User: The target is an HTH MarR-type domain-containing protein from Verrucomicrobiota.

Its sequence: MIPKTLPPLLRSCWIKLNATFQNKVSKIGLTPDQYTALRWLMELERKTITQKDLKRLMFTDANTIAALVKRMEKHGLIERSRHPFDQRKKILKATAKGRRLYQRGREIAENLEQSLLQGFSPEEKNDFIRILMKANYYFSTESTED

The starting 75-residue minibinder: NKYSKAGKFRMLIIKFFMKLIRKASTTKAKIIYVEGMIKALEKFLKRVKNPEEREKLEEYLQMARETLEDLKEEQ

Folding the sequences together gives this model.
């Protein structure tokens, strides 16, 4: 049914994973993109993450990230402050509420990953992740040259 | 405020560097000033005893190092 070529297989896998994740995280008041943004803010060891940084990390455009950040700020998940060395830049930080929801979302994400890979043998899991990491390294959109 | 006279002076020096960085017109000048601020912070951290001041200086140092990385990538 699905063509055995790279683009339709990757798209189908991503859509199925994301649809399931969305169903689960909506119960705690997050969208998948909101969780992903919180994950970057919580797991990247930087004090100075800006909206531009988040745009690059999430592989999206300026309008999409601006709308996401605005909604997250409105819902009390993140806050903005002025960069101490460049007053034109705004730093994004998770609020106490955002940190709590991130931790609940992380548990959901970890459980979902285990469930989705449950049909694989241990060797298949290792090979799948290894090959995906290799693909991610070699699939360049010129980001490695920036 | 909660810093000693020496601590207040150290904070003034750091704020002076922030002003220089903000006013610099080229990336190369900004890099020079950020490197200067980093060295001042590293020197201050060797001697500071107040834990609240230490925490603040460490925060500035991390942010300065991140800023330096970003500026070097712009070159």
């Amino acid at each position: 049914m699905i063509p055995k070529t790279l683009p339709p297989l990757l798209r189908s896998c991503w859509i199925k994973l994301n649809a399931t994740f969305q169903n689960k995280v909506s119960k705690i008041g997050l969208t998948p993109d909101q969780y992903t943004a919180l994950r970057w803010l919580m797991e990247l060891e930087r004090k100075t993450i800006t909206q531009k940084d988040l745009k690059r990390l999430m592989f999206t455009d300026a309008n999409t990230i601006a709308a996401l950040v605005k909604r997250m700020e409105k819902h009390g998940l993140i806050e903005r402050s002025r960069h101490p060395f460049d007053q034109r830049k705004k730093i994004l930080k998770a609020t106490a509420k955002g940190r709590r929801l991130y931790q609940r979302g992380r548990e959901i994400a970890e459980n979902l990953e285990q469930s989705l890979l449950q049909g694989f043998s241990p060797e298949e899991k290792n090979d799948f992740i290894r090959i995906l990491m290799k693909a991610n390294y070699y699939f360049s959109t010129e980001s490695t040259e920036d | 405020n909660k810093y000693s006279k020496a601590g207040k002076f150290r904070m003034l020096i750091i704020k002076f560097f922030m002003k220089l960085i903000r006013k610099a017109s080229t990336t190369k000048a900004k890099i020079i000033y950020v490197e200067g601020m980093i060295k001042a912070l590293e020197k201050f951290l060797k001697r500071v005893k107040n834990p609240e001041e230490r925490e603040k200086l460490e925060e500035y140092l991390q942010m300065a190092r991140e800023t330096l990385e970003d500026l070097k990538e712009e070159q």

What is the site like?

Advisor: It consists mainly of two target loops, Glu45 to Thr48 and His83 to Lys89, which combine several basic side chains with an aromatic Phe85. All structures and outcomes here are computed, and none is confirmed by experiment.

User: The first round is M37Y+E66K. Binder Met37 rests against target Phe85, while binder Glu66 contacts target Arg46 and hydrogen-bonds to Thr48 and the Lys47 backbone. What happens?

Advisor: The pair is predicted to destabilize the complex, and no reliable pose emerges. Lysine may be repelled by the basic loop, or tyrosine may crowd Phe85.

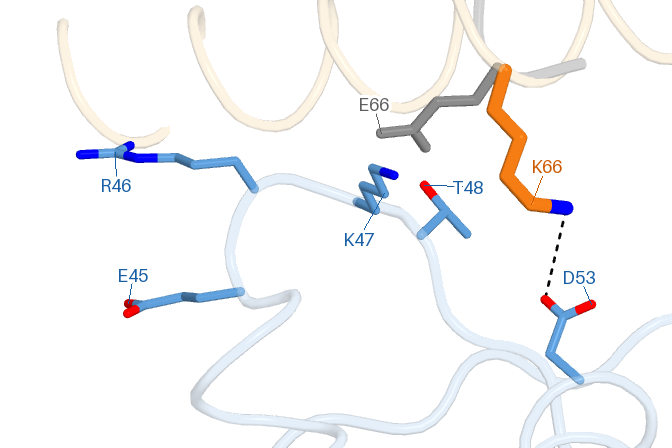
E66K near target Glu45 to Thr48 and Asp53, with the old side chain gray, the new one orange and target residues blue. Each close-up shows one of several predicted models, with close polar atoms joined by dashes; only those that persist from model to model count as bonds in the text.

User: And R22W+Y60W? Binder Arg22 lies against target Gln87, and binder Tyr60 grazes target Phe85.

Advisor: Predicted binding is reduced. The binder's placement becomes uncertain, perhaps because the bulky rings fit poorly around this loop.

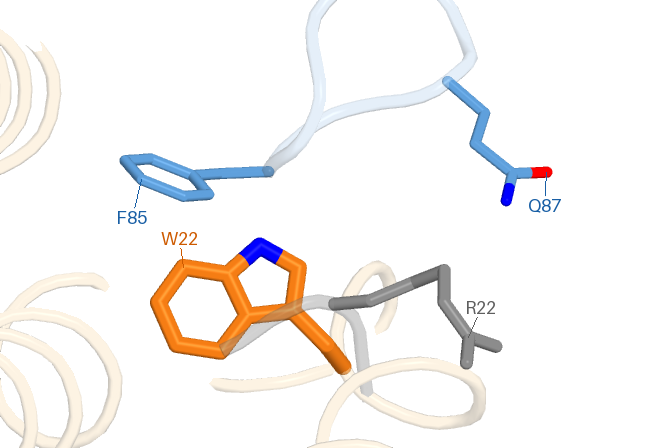
R22W, overlaid on the earlier pose, with target Phe85 and Gln87.

User: What about E59D+A64S? Binder Glu59 brushes target Lys93, and binder Ala64 meets target Phe85.

Advisor: Predicted binding is essentially unchanged, so the starting design remains the current lead. Asp59 forms a salt bridge with target Lys47, and Ser64, apparently small enough, keeps the Phe85 contact.

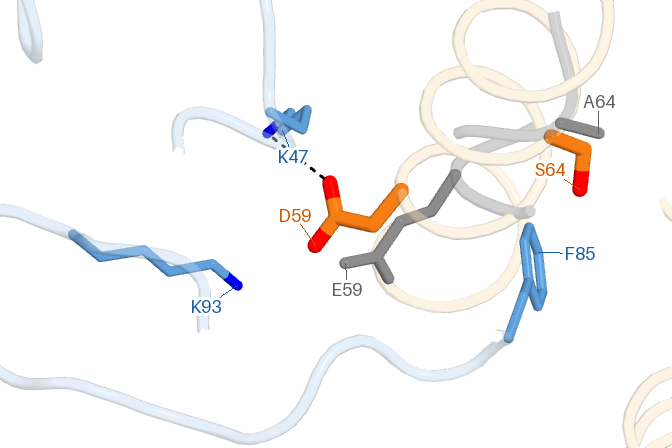
E59D+A64S with target Lys47, Phe85 and Lys93.

User: In Q62D+D70Y, binder Gln62 starts against target Lys47, and binder Asp70 in a salt bridge with target Arg46. How does it fare?

Advisor: It is expected to hurt. There is no dependable pose to inspect, but tyrosine cannot supply the charge for that bridge, a plausible cost.

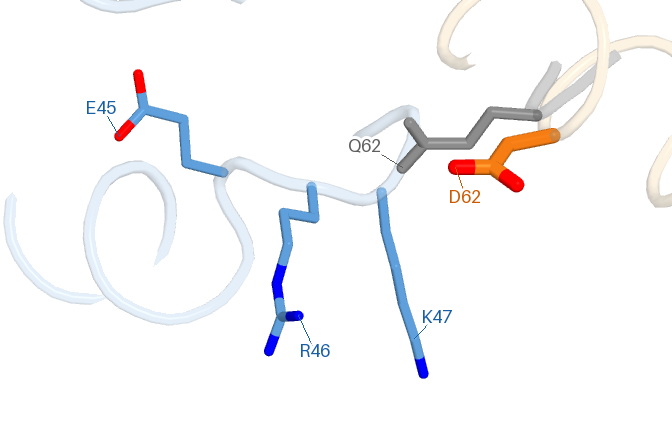
Q62D with target Glu45, Arg46 and Lys47.

User: How about R22N+T27I? Binder Arg22 contacts target Gln87, while binder Thr27 has no consistent partner.

Advisor: Predicted binding is improved, making this the current lead. Asn22 hydrogen-bonds to the backbone of target Pro84, Asp86 and Gln87, Ile27 grazes target Arg88, and binder Tyr60 settles onto target Phe85. A short amide may suit the loop's exposed backbone, though neither mutation is tested alone.

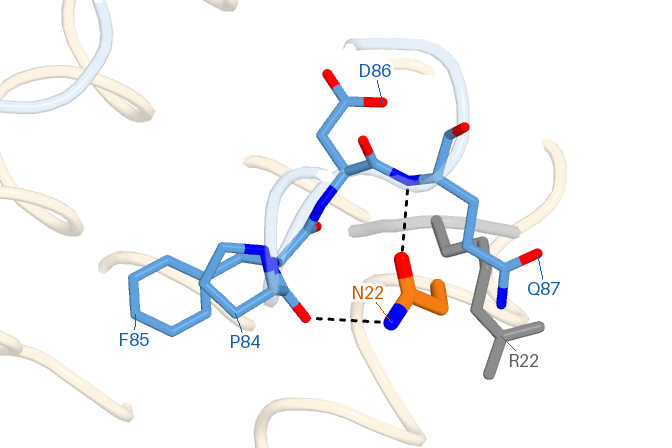
R22N with target Pro84 to Gln87.

User: On that lead, what does F16R+S25K do? Neither binder residue steadily touches the target.

Advisor: It makes little predicted difference and is not kept. The new side chains also lack steady contacts, which probably explains why.

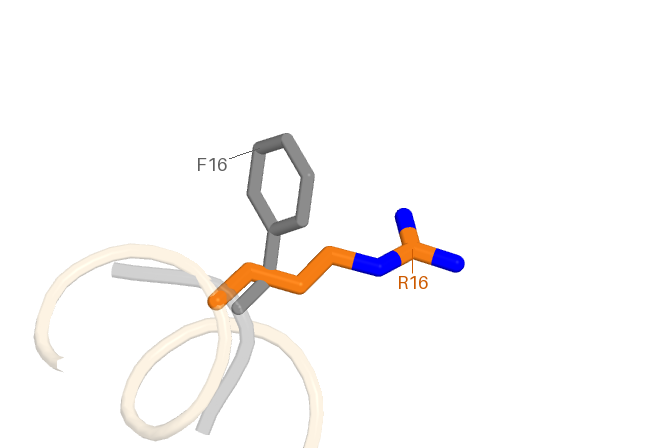
F16R, with no target residue close enough to draw.

User: And E66D+E74D? Binder Glu66 holds target Arg46 to Thr48, while binder Glu74 pairs with target Arg88 near the like-charged Asp86.

Advisor: Predicted binding is about the same, and the lead stands. Asp74 keeps its salt bridge, but Asp66 gives up the hydrogen bonds and only brushes target Lys89. Those bonds thus seem dispensable, at least while the negative charge remains.

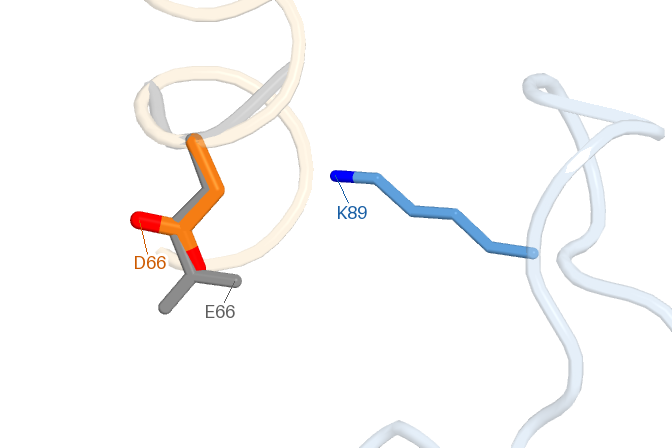
E66D with target Lys89, the old binder overlaid on the new pose.

User: What if the same two acids, with those same partners, become E66R+E74Y?

Advisor: That is predicted to destabilize the complex, leaving no trustworthy pose. Removing both acids and adding a positive charge probably suits this basic surface poorly.

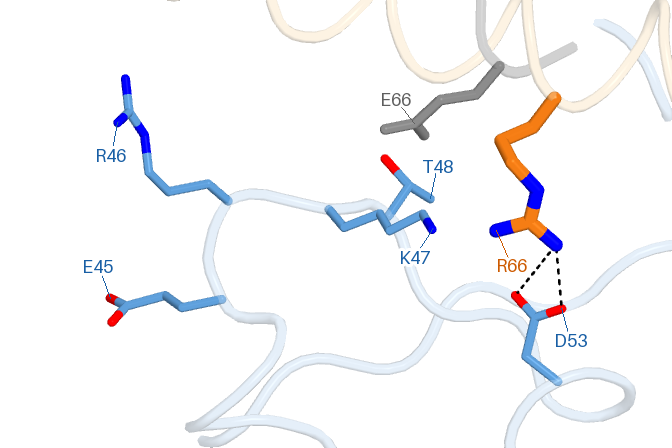
E66R with target Glu45 to Thr48 and Asp53.

User: And E66F+E74S, from the same contacts?

Advisor: This is also expected to hurt, with the placement again unresolved. No positive charge is added, so losing the acids may be enough, although phenylalanine's bulk could contribute.

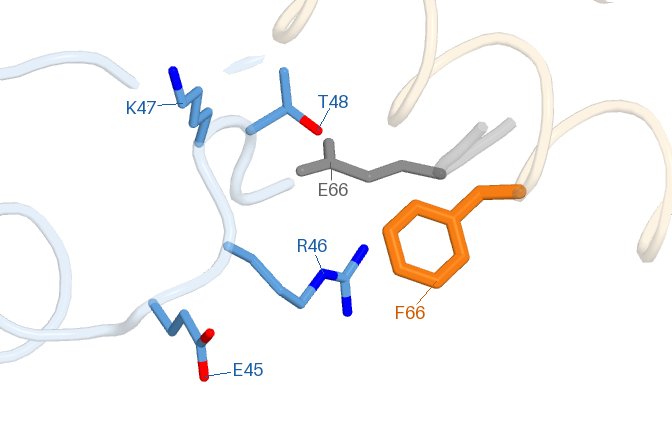
E66F with target Glu45 to Thr48.

User: Next is I14P+N22R. Binder Ile14 has no steady contact, and binder Asn22 bonds to the target backbone at Pro84, Asp86 and Gln87. What follows?

Advisor: Predicted binding is reduced. Arg22 touches target Phe85 but retains only the Pro84 hydrogen bond. Proline may also distort the binder's first helix, so either mutation could be responsible.

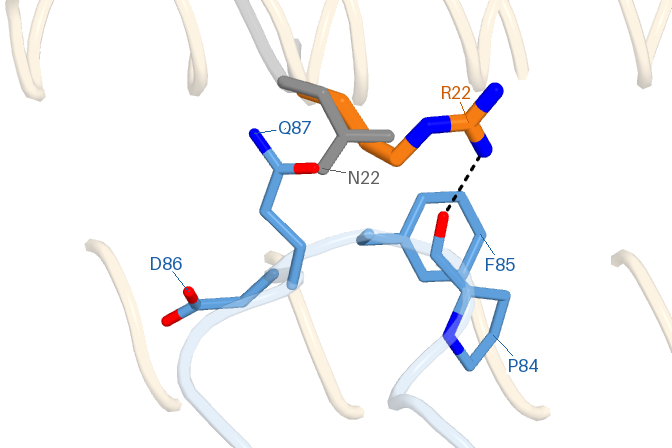
N22R with target Pro84 to Gln87.

User: What about M37A+L41I, in the binder's second helix? Met37 presses on target Phe85, while Leu41 makes no regular target contact.

Advisor: The pair is expected to help and becomes the current lead. Both new residues lightly touch Phe85, and binder Ile14 now meets it too, although binder Asn22 loses its bond to target Asp86. Trimming methionine may let the ring sit better among the helices.

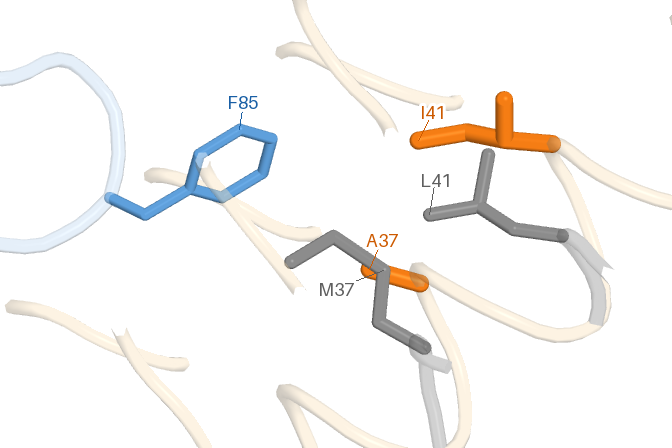
M37A+L41I with target Phe85.

User: And N50D+T67G? Binder Asn50 is in a loop without a steady partner, and binder Thr67, in the third helix, leans on target Phe85.

Advisor: This is predicted to stabilize the complex greatly, and both mutations are carried forward. Gly67 just grazes target His83, and Asp50 has no steady contact. Binder Lys30 gains contact with target Arg88, while binder Asn22 loses its hydrogen bond to target Gln87. Removing the threonine side chain may make room for the target loop, but the contacts alone don't explain so large a gain.

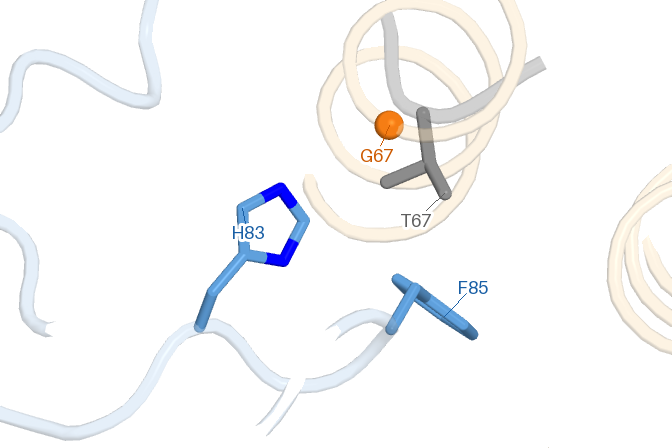
T67G with target His83 and Phe85.

User: How does I14T+D70E fare? Binder Ile14 now contacts target Phe85, and binder Asp70 bridges target Arg46 and Lys89.

Advisor: Predicted binding is sharply reduced, with no reliable pose. Threonine may weaken the hydrophobic pocket around Phe85, or the longer glutamate may misplace the charge.

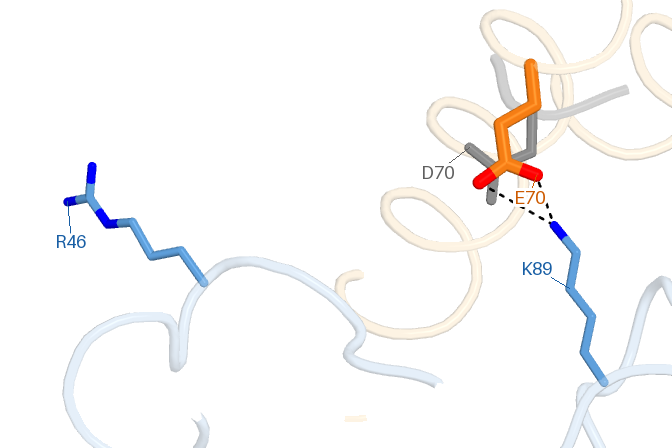
D70E with target Arg46 and Lys89.

User: What of N22L+E74L? Binder Asn22 rests on target Gln87, and binder Glu74 pairs with target Arg88.

Advisor: It is expected to hurt badly, and the binder cannot be placed with confidence. Leucine side chains offer neither hydrogen bonds nor charge, a likely mismatch for these polar partners.

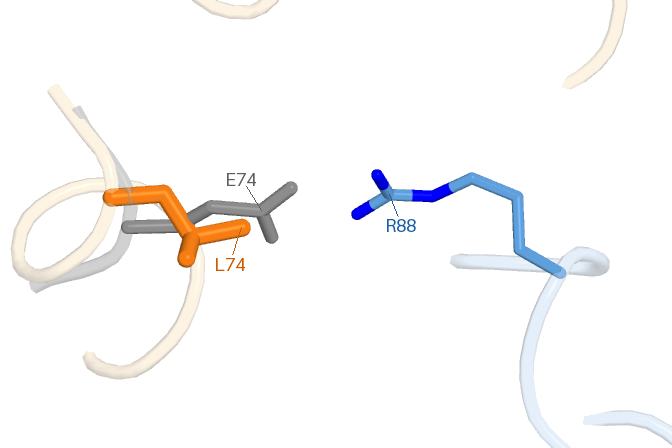
E74L, overlaid on the earlier pose, with target Arg88.

User: And K15A+G67T? Binder Lys15 lacks a steady contact, and binder Gly67 skims target His83.

Advisor: A large destabilization is predicted. Thr67 hydrogen-bonds to His83 and touches target Phe85, while binder Lys30 loses target Arg88. Ala15 has no steady contact, so this reversal points to glycine as the likely source of the earlier gain, even though threonine touches the target more.

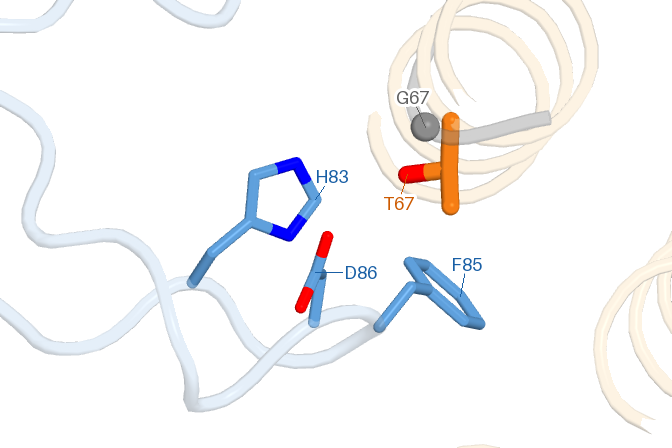
G67T with target His83, Phe85 and Asp86.

User: What does F9R+M18Q do? Binder Phe9 has no regular partner, and binder Met18 lies against target Pro84 and Phe85.

Advisor: Predicted binding is roughly unchanged, so the lead stays. Arg9 gains no steady contact, and Gln18 keeps both partners, suggesting that a polar side chain of similar length can serve there.

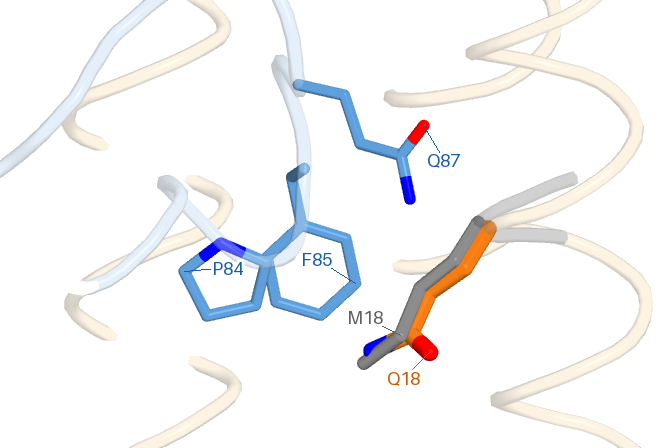
M18Q with target Pro84, Phe85 and Gln87.

User: Which design is best overall, and what does this target want?

Advisor: The best carries R22N+T27I+M37A+L41I+N50D+T67G, with a confidently modelled interface and predicted binding far better than at the start.

Its sequence: NKYSKAGKFRMLIIKFFMKLINKASTIKAKIIYVEGAIKAIEKFLKRVKDPEEREKLEEYLQMAREGLEDLKEEQ

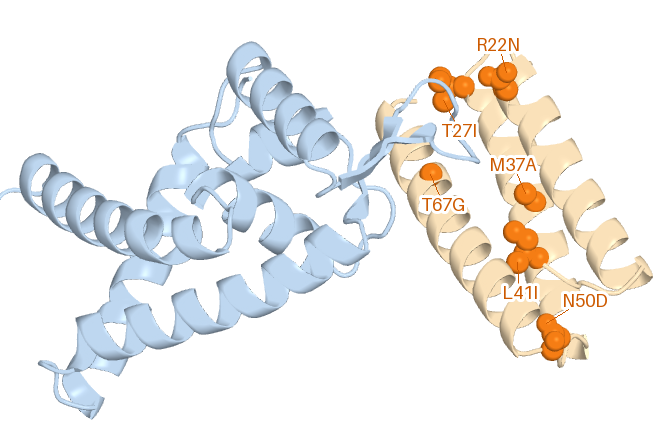
The final complex, with the target pale blue, the binder pale orange and side chains that differ from the start as orange spheres.

The predictions favor a roomy, mostly hydrophobic pocket for target Phe85, lined by binder Ile14, Met18, Ile21, Ala37, Tyr60, Met63 and Ala64. Glutamine at 18 and serine at 64 are tolerated. Small residues appear preferable at binder positions 37 and especially 67, as does asparagine at 22, beside target Gln87.

Around that pocket, they favor binder acids facing the target's basic residues: Glu59 by Lys93, Glu66 by Arg46 and Lys47, Asp70 by Arg46 and Lys89, and Glu74 by Arg88. Aspartate also serves at 59, 66 and 74.

They argue against losing the binder's acids at 66, 70 and 74, lengthening Asp70, restoring Thr67, placing proline or threonine at 14, or adding bulk at 22, 37 or 60. Because the mutations come in pairs, each single-position preference remains an inference.